# Reading antibody substitutions at the surface of a ubiquitin-related modifier

The antibody in this study covered a mixed surface on ubiquitin-related modifier 1 homolog 1 from Brassicaceae: hydrophobic side chains on strands and helices, charged groups around them, and the C-terminal tail. All structures and binding outcomes here came from calculation rather than experiment.

Target sequence: MQLTLEFGGGLELLCDSEKIHKVNVDLPNGADSDDFTMKHLLSWVRTNLIKERPEMFMKGDTVRPGVLVLVNDCDWELSGQLDTVIEDKDVVVFISTLHGG

Starting antibody Fv: VH: QVQLVQSGAEVKKPGASVKVSCKGSGYNIAEYFTHWVRQAPGQRLEWIGEILHEHGVKYYNQKFKGRVTLTVDISASTAYMELSSLRSEDTAVYYCAREDVDYEMLLILNVWGQGTLVTVSS VL: DVVMTQSPLSLPVTPGEPASISCRSSQSLDDDDIPTQLNWYLQKPGQSPQLLIYGVSNRFSGVPDRFSGSGSGTDFTLKISRVEAEDVGVYYCMQDHSGTITFGQGTKVEIK

Computed backbone of the complex, before any changes:
Amino acid sequence: MQLTLEFGGGLELLCDSEKIHKVNVDLPNGADSDDFTMKHLLSWVRTNLIKERPEMFMKGDTVRPGVLVLVNDCDWELSGQLDTVIEDKDVVVFISTLHGG
Amino acid sequence: QVQLVQSGAEVKKPGASVKVSCKGSGYNIAEYFTHWVRQAPGQRLEWIGEILHEHGVKYYNQKFKGRVTLTVDISASTAYMELSSLRSEDTAVYYCAREDVDYEMLLILNVWGQGTLVTVSS
Amino acid sequence: DVVMTQSPLSLPVTPGEPASISCRSSQSLDDDDIPTQLNWYLQKPGQSPQLLIYGVSNRFSGVPDRFSGSGSGTDFTLKISRVEAEDVGVYYCMQDHSGTITFGQGTKVEIK
């Protein structure tokens, strides 16, 4: 699965100061993309891209409050948050805001 | 050197609109939040809103909802604040400011434009 | 909105003496997930605001160590250990806790 992952609002500092990451995410056991959700993607991001201070990005298995999550320019609250299905060539954006959410 | 330079003073009549510009240099204006703050004569600072152009993220103070529009023109490296249906109480100095990034995720609003006086009078 | 109340609103000082400015919020600025977003600004006469303190107690780059911030919950303080003539102006606290940034009324510091 090929994705574009973008980080902003300071989160890029946790990922080698690179804002845009074009990545290939291997699906478990060749599963269809229909079974790959934001929860799986966040786990992958934490393991593969976050180089320091994971608490500034995540709390438990989700993003910390104040991180906006957009999938193809749409707020993830409209697509199921952690249950949002992630598809090939999706653009996923993580932006730290300081307004608490 | 990061710098914000604002448009000049304006005089408007009640009911008109004003569009204040804020040219940013030394950085990519689309990649940082730009904030707008105003100060009426002898009054406290009042936050208007913020914009992160890169992803179309905008937040507005509800006091101004329906009257304020924040935009960015990337080719001109310029942020804009447009305030409509002006009233005499909108007379103020309007500032733009750029939010910096921080490892601790603390708000650092450290670069300010010089301010733009908008006077609303009949 | 969170209402920020400063005291005093006017603070005449003698150079070399300490000064203290209080800022009180209408609700707690504590947060379990992010640092407390309480900042202090100085607006010198005829100038834009300049950042002094961010996140309650962090001095911004280039700010003299005579400035210090402290507090938690609803009560915050800016201290100037020895006031200098260049410190005159209006001091504002600012919060960013939930949805809308708000400022205090300002404290005018002037030499008496």
């Amino acid at each position: 699965m090929q994705l574009t992952l973008e980080f902003g609002g300071g989160l890029e500092l946790l990922c080698d100061s690179e804002k845009i990451h074009k990545v290939n995410v291997d699906l478990p056991n060749g599963a269809d993309s229909d079974d790959f959700t934001m929860k799986h993607l966040l786990s992958w991001v934490r393991t593969n891209l976050i180089k320091e201070r994971p608490e500034m990005f995540m709390k438990g298995d989700t993003v910390r409050p104040g991180v906006l999550v957009l999938v193809n320019d749409c707020d993830w609250e409209l697509s199921g948050q952690l249950d949002t299905v992630i598809e090939d060539k999706d653009v996923v954006v993580f932006i730290s805001t300081l307004h608490g959410g | 050197q990061v710098q914000l330079v604002q448009s000049g003073a304006e005089v408007k009549k009640p009911g008109a609109s004003v569009k204040v510009s804020c040219k940013g240099s030394g950085y990519n204006i689309a990649e940082y939040f730009t904030h707008w703050v105003r100060q009426a004569p002898g009054q406290r600072l009042e936050w208007i809103g913020e914009i992160l152009h890169e992803h179309g993220v905008k937040y507005y103070n509800q006091k101004f909802k329906g009257r304020v529009t924040l935009t960015v023109d990337i080719s001109a490296s310029t942020a804009y604040m447009e305030l409509s249906s002006l009233r005499s109480e909108d007379t103020a100095v309007y500032y733009c400011a750029r939010e910096d990034v921080d490892y601790e995720m603390l708000l650092i609003l450290n670069v300010w434009g010089q301010g733009t006086l908008v006077t609303v009078s009949s | 909105d969170v209402v920020m109340t400063q005291s005093p609103l006017s603070l005449p000082v003698t150079p070399g003496e300490p000064a203290s400015i209080s800022c009180r919020s209408s609700q707690s600025l504590d947060d379990d997930d992010i640092p407390t977003q309480l900042n202090w600004y100085l607006q010198k006469p005829g100038q834009s605001p300049q950042l002094l303190i961010y996140g309650v107690s962090n001095r911004f780059s280039g700010v003299p160590d005579r400035f210090s911030g402290s507090g938690s919950g609803t009560d915050f303080t800016l201290k100037i250990s020895r006031v200098e003539a260049e410190d005159v102006g209006v001091y504002y606290c600012m919060q960013d806790h939930s949805g809308t940034i708000t400022f205090g009324q300002g404290t005018k510091v002037e030499i008496k």

Numbering runs sequentially along each chain, without an antibody numbering scheme. Antibody residues are labelled heavy or light, and all others belong to the target. Each variant was built from and compared with the parent, the best design up to that point.

## 1. Heavy Glu54Lys, heavy Glu104Asn and light Asp96Asn

Heavy Glu54, in CDR-H2, formed a salt bridge with Lys19 but lay near the like-charged Glu6. Heavy Glu104, in CDR-H3, paired with Arg53, while light Asp96, in CDR-L3, hydrogen-bonded to His99.

The variant was a better predicted binder and became the parent. Heavy Lys54 formed a salt bridge with Glu6, heavy Asn104 hydrogen-bonded to Arg53, and light Asn96 rested against Leu98. Lys19 now paired with heavy Glu31. Turning repulsion into attraction at Glu6 plausibly helped, although no substitution was tested alone.

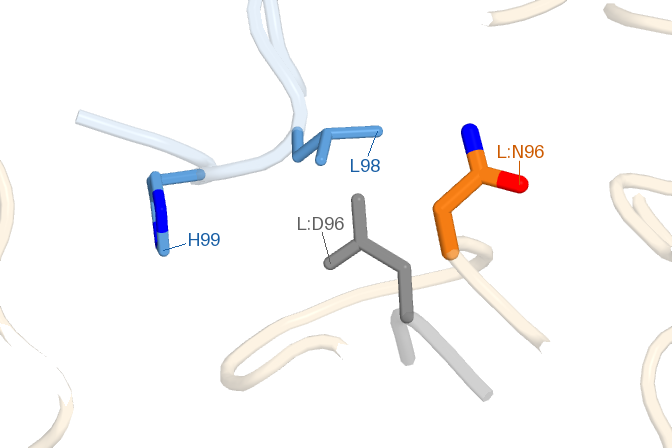
Light Asp96Asn, with the old side chain gray, the new one orange, and target Leu98 and His99 blue. Here and below, any dashes link polar atoms that lie close in one sampled model; the text counts only contacts that most of the models share.

## 2. Heavy Val57Gly

Heavy Val57, in CDR-H2, lay against Leu68 on a target strand. The calculation strongly disfavored glycine here and gave no reliable placement of the antibody. Removing the side chain probably sacrificed hydrophobic contact and may also have loosened the loop.

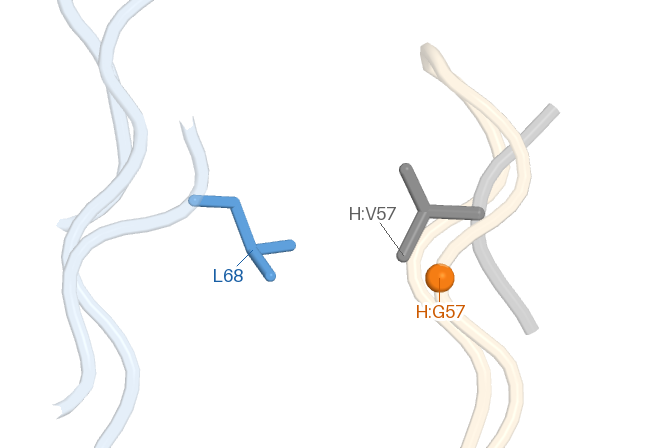
Heavy Val57Gly beside target Leu68.

## 3. Heavy Val57Ile and heavy Asn104Gln

Each substitution added one carbon, to heavy Val57 beside Leu68 and to heavy Asn104, the hydrogen-bond partner of Arg53. The pair was predicted to be harmless but offered no gain, so the parent stayed.

Heavy Ile57 kept the Leu68 contact, whereas heavy Gln104 only grazed Arg53 and Met56. Both positions seemed to tolerate conservative change, and the hydrogen bond may have been dispensable.

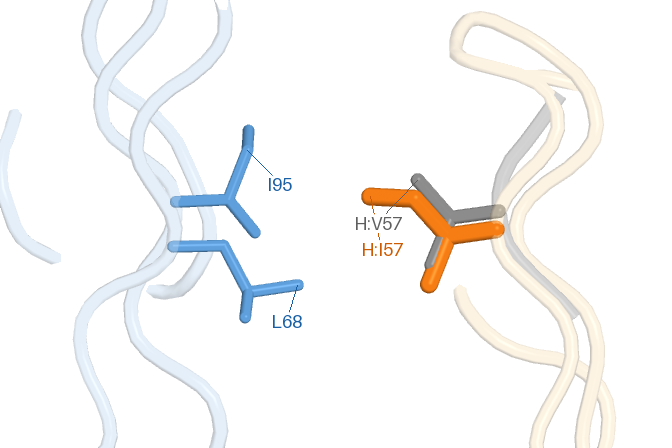
Heavy Val57Ile with target Leu68 and Ile95.

## 4. Heavy Met105Thr

Heavy Met105 reached from CDR-H3 into a patch formed by Gly10, Leu11, Leu14 and Met56. Threonine made a poorer predicted binder. It merely brushed Met56 and Arg64, and heavy Tyr59 lost contact with Thr97. A short, polar side chain probably could not fill the hydrophobic space that methionine had occupied.

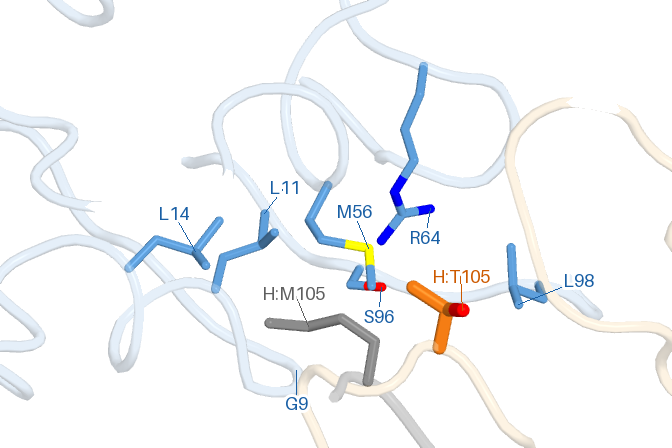
Heavy Met105Thr among target residues including Leu11, Leu14, Met56 and Arg64.

## 5. Heavy Met105Gly

This substitution removed the same side chain from among Gly10, Leu11, Leu14 and Met56. It was predicted to be harmful.

The glycine made only a glancing contact with Leu98. Heavy Phe33 and light Gln37 gained contacts with the tail, but heavy Leu52, Tyr59 and Tyr103 each lost an interaction. As with threonine, leaving the hydrophobic patch unfilled was the likely cost.

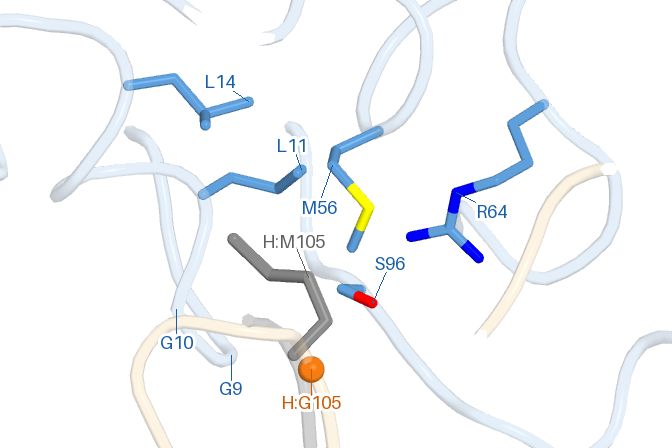
Heavy Met105Gly with target residues including Gly10, Leu11, Leu14 and Met56.

## 6. Heavy Phe33Leu, light Asp32Phe and light Asp33Asn

Heavy Phe33, in CDR-H1, lightly touched Ile95 and Thr97. In CDR-L1, light Asp32 had no consistent target partner, while light Asp33 formed a salt bridge with Lys59 and leaned on Arg64.

The result was a much poorer predicted binder, with no dependable model of the complex. Losing the charge facing Lys59 may have mattered, as may altered loop shapes, but the effects could not be separated.

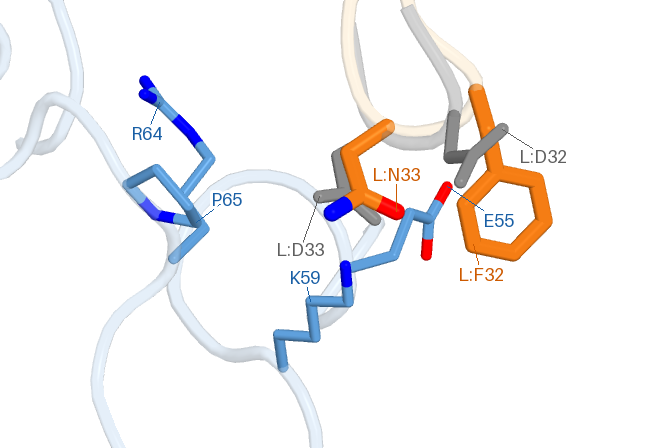
Light Asp33Asn and Asp32Phe with target Glu55, Lys59, Arg64 and Pro65.

## 7. Heavy Glu50Leu and light Gly99Leu

Both original residues hydrogen-bonded to target His99: heavy Glu50 from CDR-H2, and light Gly99 through the CDR-L3 backbone. The calculation disfavored the two leucines.

The backbone bond survived, but heavy Leu50 could offer the histidine only nonpolar contact. Interactions with Lys19, Glu52 and Thr97 also disappeared elsewhere. The histidine may have needed its polar partner, or the light-chain loop may have accommodated extra bulk poorly.

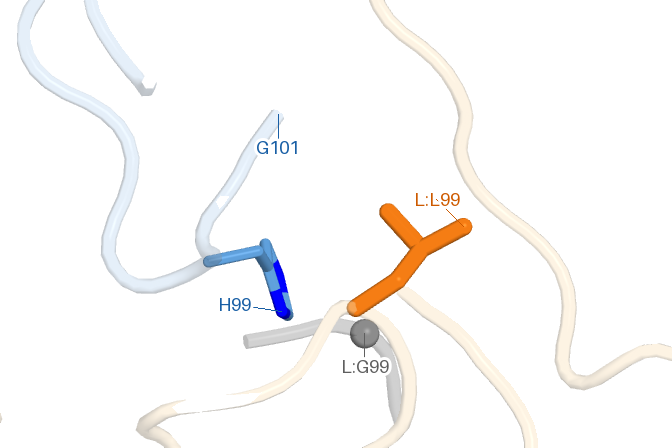
Light Gly99Leu near target His99 and Gly101.

## 8. Heavy Asn104Phe

An aromatic ring replaced the amide through which heavy Asn104 hydrogen-bonded to Arg53. This variant was a poorer predicted binder.

The ring settled against Gly10, Leu13, Leu14 and Met56. Meanwhile heavy Glu31 lost its salt bridge to Lys19, heavy Leu52 left Ile95, and light Pro35 left Met56. Accommodating the ring probably shifted the interface, so that new local contacts came at a greater cost elsewhere.

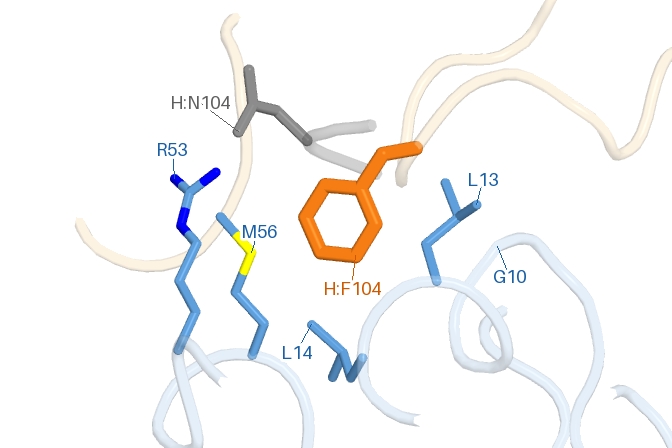
Heavy Asn104Phe with target Gly10, Leu13, Leu14, Arg53 and Met56.

## 9. Heavy Val101Ile and heavy Asn104Thr

Within CDR-H3, heavy Val101 sat against Gly10, and heavy Asn104 bonded to Arg53. Together, these substitutions were predicted to be very harmful.

Heavy Ile101 only skimmed Gly9 and Gly10, and heavy Thr104 scarcely reached Met56, although heavy Tyr59 gained contact with target Gly101. These changes did not readily explain so large a penalty.

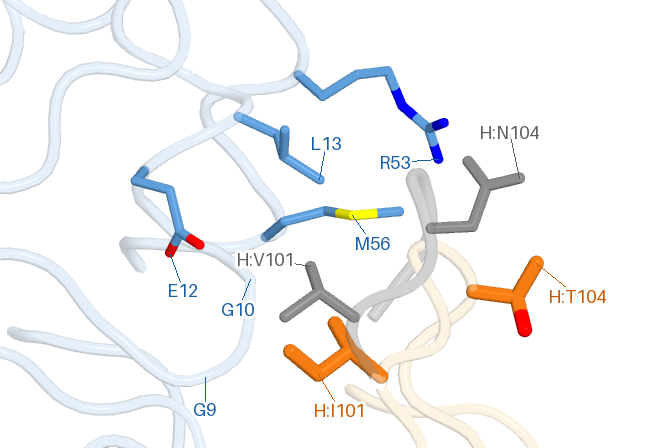
Heavy Val101Ile and Asn104Thr with target residues including Gly9, Gly10, Arg53 and Met56.

## 10. Heavy Glu31Val, heavy Tyr59Arg and heavy Tyr103Pro

Heavy Glu31, in CDR-H1, paired with Lys19, and heavy Tyr59, in CDR-H2, covered Thr97 and His99. Heavy Tyr103, in CDR-H3, hydrogen-bonded to Glu52 and, through its backbone, to Arg53. The combination was disfavored by the calculation.

Heavy Val31 still touched Lys19, heavy Arg59 hydrogen-bonded to Thr97, and heavy Pro103 met Leu13. These contacts apparently did not repay the loss of polar interactions with Lys19, Glu52 and Arg53.

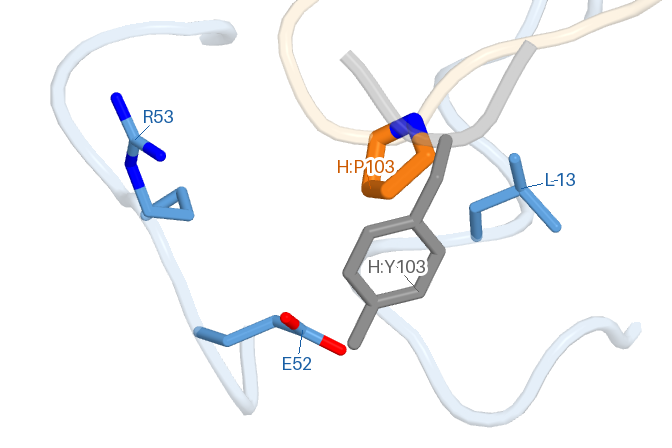
Heavy Tyr103Pro with target Leu13, Glu52 and Arg53.

## 11. Heavy Tyr103His, heavy Met105Thr and light Asp32Tyr

Heavy Tyr103 engaged Glu52 and Arg53, heavy Met105 occupied the patch around Leu11 and Met56, and light Asp32 made no lasting target contact.

The calculation strongly disfavored this variant and left its binding geometry uncertain. Heavy Met105Thr had carried a smaller penalty alone, suggesting that one or both accompanying substitutions added to the damage.

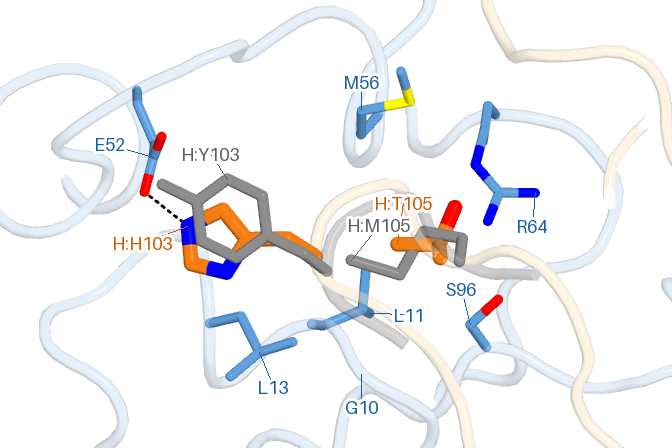
Heavy Met105Thr and Tyr103His with target residues including Leu11, Leu13, Glu52 and Met56.

## 12. Heavy Asn104Asp and light Ile34Asp

Heavy Asn104 hydrogen-bonded to Arg53, and light Ile34, in CDR-L1, lay along Arg64. Predicted binding was essentially unchanged with the two aspartates, and the parent was kept.

Each aspartate formed a salt bridge with its neighboring arginine, while light Asp33 lost contact with Arg64. Charged groups must shed water to pair, and that cost may have cancelled the attraction.

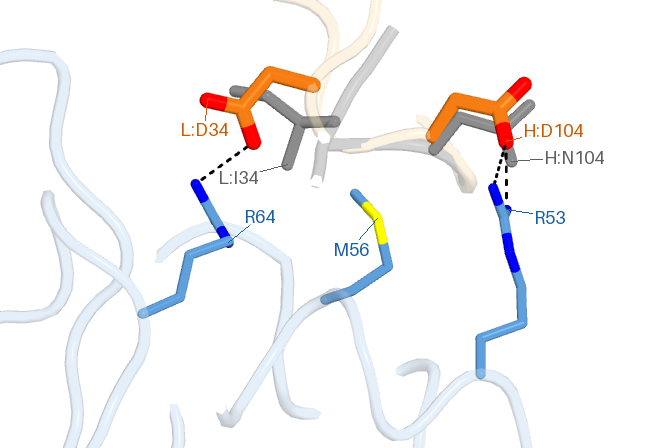
Heavy Asn104Asp and light Ile34Asp with target Arg53, Met56 and Arg64.

## 13. Heavy His55Tyr

Heavy His55, in CDR-H2, hydrogen-bonded to Glu6 and rested on the strand residues Leu70, Val93 and Ile95. Tyrosine was predicted to be helpful and was carried forward in the new parent.

It preserved those interactions and also pressed against Glu6. The larger ring probably covered the hydrophobic surface more fully while still supplying a polar group.

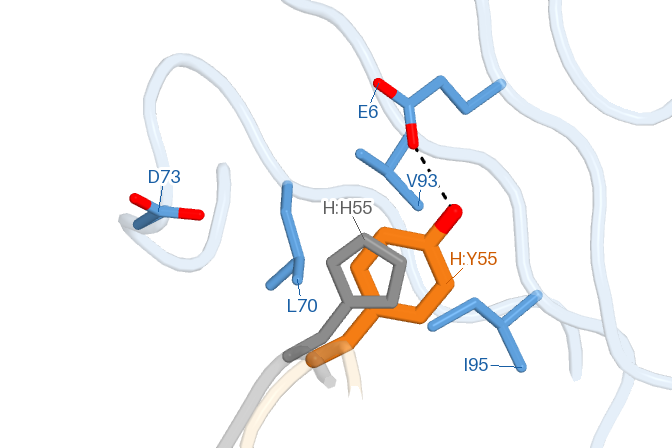
Heavy His55Tyr with target Glu6, Leu70, Asp73, Val93 and Ile95.

## 14. Heavy Glu31Asp, heavy Met105Leu and light Gly99Ser

In this parent, heavy Glu31 paired with Lys19, heavy Met105 contacted Gly10, Leu14 and Met56, and the light Gly99 backbone bonded to target His99. The substitutions yielded a poorer predicted binder.

Heavy Asp31 hardly reached Lys19, and heavy Leu105 kept Gly10 and Met56 but missed Leu14. Light Ser99 retained the backbone bond. Shorter reach at either heavy position could explain the result, despite the similar chemistry.

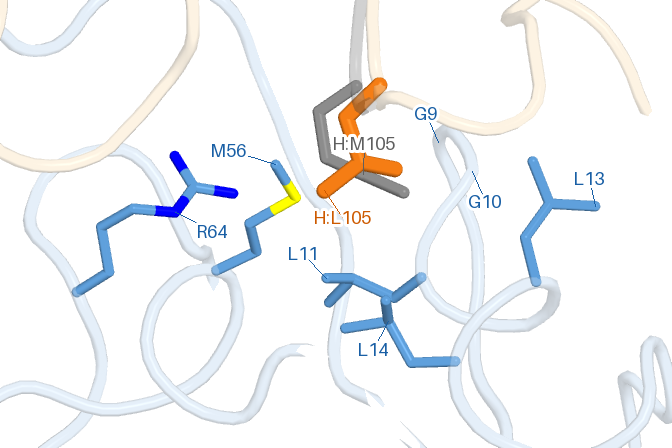
Heavy Met105Leu with target residues including Gly10, Leu11, Leu14 and Met56.

## 15. Heavy Glu31Lys and heavy Leu52Asp

Heavy Glu31 formed the salt bridge to Lys19, and heavy Leu52, in CDR-H2, touched Ile95. The pair was predicted to be severely harmful, and no trustworthy arrangement of the complex emerged. Repulsion from Lys19 and a charge against hydrophobic Ile95 were both plausible causes.

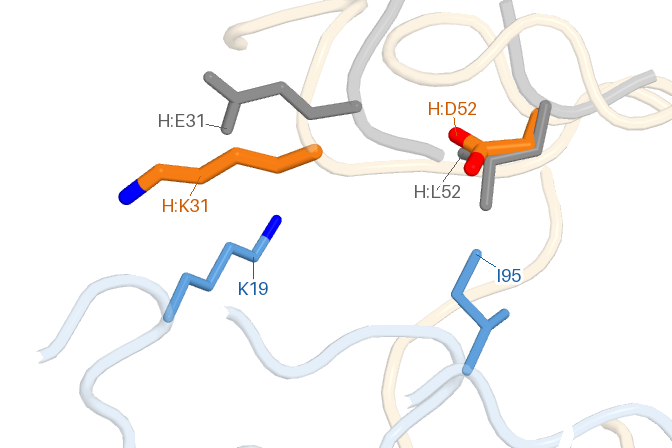
Heavy Glu31Lys and Leu52Asp, laid onto the parent's pose, with target Lys19 and Ile95.

## 16. Heavy Val57Arg, heavy Tyr59Gln and heavy Asn104Trp

Heavy Val57 contacted Leu68, heavy Tyr59 lay over Thr97 and His99, and heavy Asn104 bonded to Arg53. This variant was a far poorer predicted binder that could not be positioned reliably.

Tryptophan may have repeated the trouble seen with phenylalanine. A charge beside Leu68 or the loss of the ring over the tail could also have contributed.

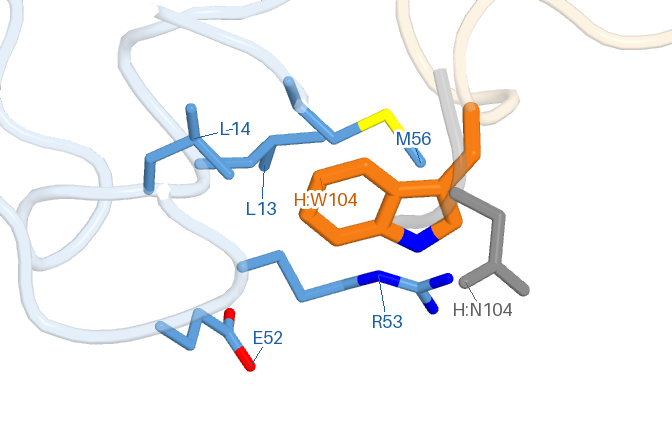
Heavy Asn104Trp with target Leu13, Leu14, Glu52, Arg53 and Met56.

## 17. Heavy Tyr103Lys and light Asn96Ala

Heavy Tyr103 now touched Leu13 and made a backbone hydrogen bond to Arg53, while light Asn96 rested against Leu98. The calculation favored this variant, which became the parent.

Heavy Lys103 lay against Leu13 and formed a salt bridge with Glu52, whereas light Ala96 only brushed Leu98. Light Asp33 gained contact with Pro65, and light Pro35 lost Met56. Lysine's hydrocarbon stem and charged tip seemed suited to this mixed surface, but the alanine's contribution remained unresolved.

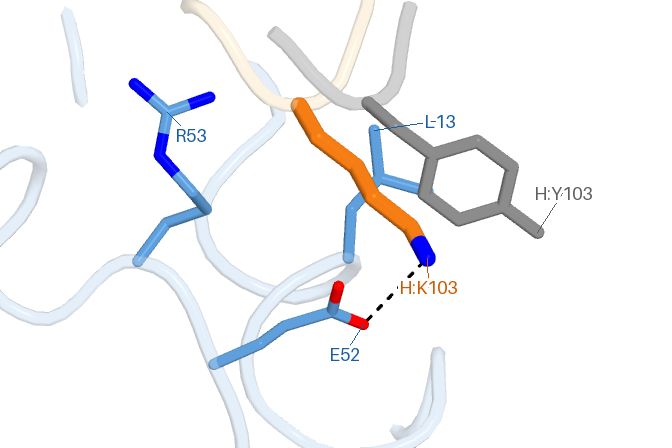
Heavy Tyr103Lys with target Leu13, Glu52 and Arg53.

## 18. Heavy Tyr55Arg, heavy Lys103Phe and heavy Met105Lys

Heavy Tyr55 bonded to Glu6 and covered Leu70, Val93 and Ile95. Heavy Lys103 paired with Glu52, and heavy Met105 contacted Gly10, Leu11 and Met56.

The substitutions were strongly disfavored by the calculation, leaving the new contacts uncertain. Bringing charges to both hydrophobic patches while removing the partner of Glu52 was a likely explanation.

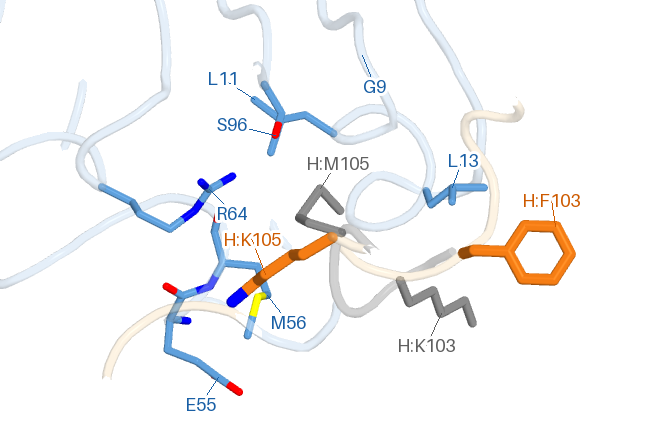
Heavy Met105Lys and Lys103Phe, laid onto the parent's pose, with target residues including Leu11, Leu13, Met56 and Arg64.

## The resulting design

Variant 17 was the best overall, a far better predicted binder than the start, with a confidently modelled interface. It carried heavy Glu54Lys, His55Tyr, Tyr103Lys and Glu104Asn, together with light Asp96Ala.

Final Fv: VH: QVQLVQSGAEVKKPGASVKVSCKGSGYNIAEYFTHWVRQAPGQRLEWIGEILHKYGVKYYNQKFKGRVTLTVDISASTAYMELSSLRSEDTAVYYCAREDVDKNMLLILNVWGQGTLVTVSS VL: DVVMTQSPLSLPVTPGEPASISCRSSQSLDDDDIPTQLNWYLQKPGQSPQLLIYGVSNRFSGVPDRFSGSGSGTDFTLKISRVEAEDVGVYYCMQAHSGTITFGQGTKVEIK

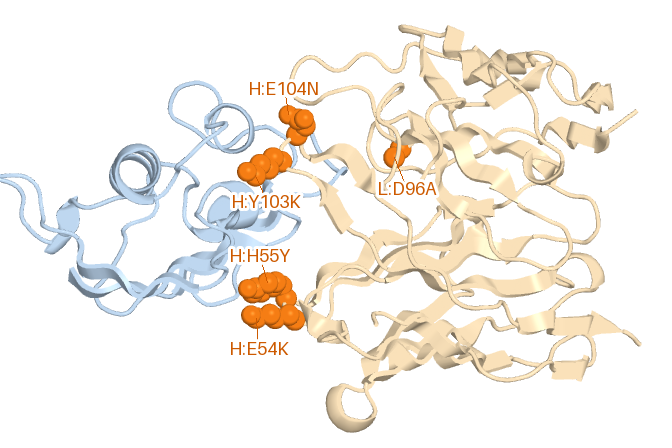
The final complex, with the target pale blue, the antibody pale orange, and side chains differing from the start as orange spheres.

## What this target wants from a binder

The predictions favored hydrophobic cover in two places. On the strands, heavy Tyr55 combined a broad ring with a hydrogen bond to Glu6, flanked by aliphatic heavy Leu52 and Val57. Near Leu11 and Met56, the long, flexible heavy Met105 was preferred. Single substitutions gave the clearest evidence for heavy positions 55, 57 and 105.

Around these patches, the best predicted design matched charges: heavy Lys54 with Glu6, heavy Lys103 with Glu52, heavy Glu31 with Lys19, and light Asp33 with Lys59. Compact, polar heavy Asn104 faced Arg53. At the tail, heavy Glu50, heavy Tyr59 and the light Gly99 backbone held target His99, while heavy Leu107 covered Leu98. Most of these preferences rested on grouped substitutions or modelled contacts alone.

The calculations argued against stripping the side chain from heavy 57, shortening heavy 105, or placing an aromatic ring at heavy 104. Variants that put charges against the hydrophobic patches also fared poorly, and added contacts or salt bridges did not guarantee better predicted binding.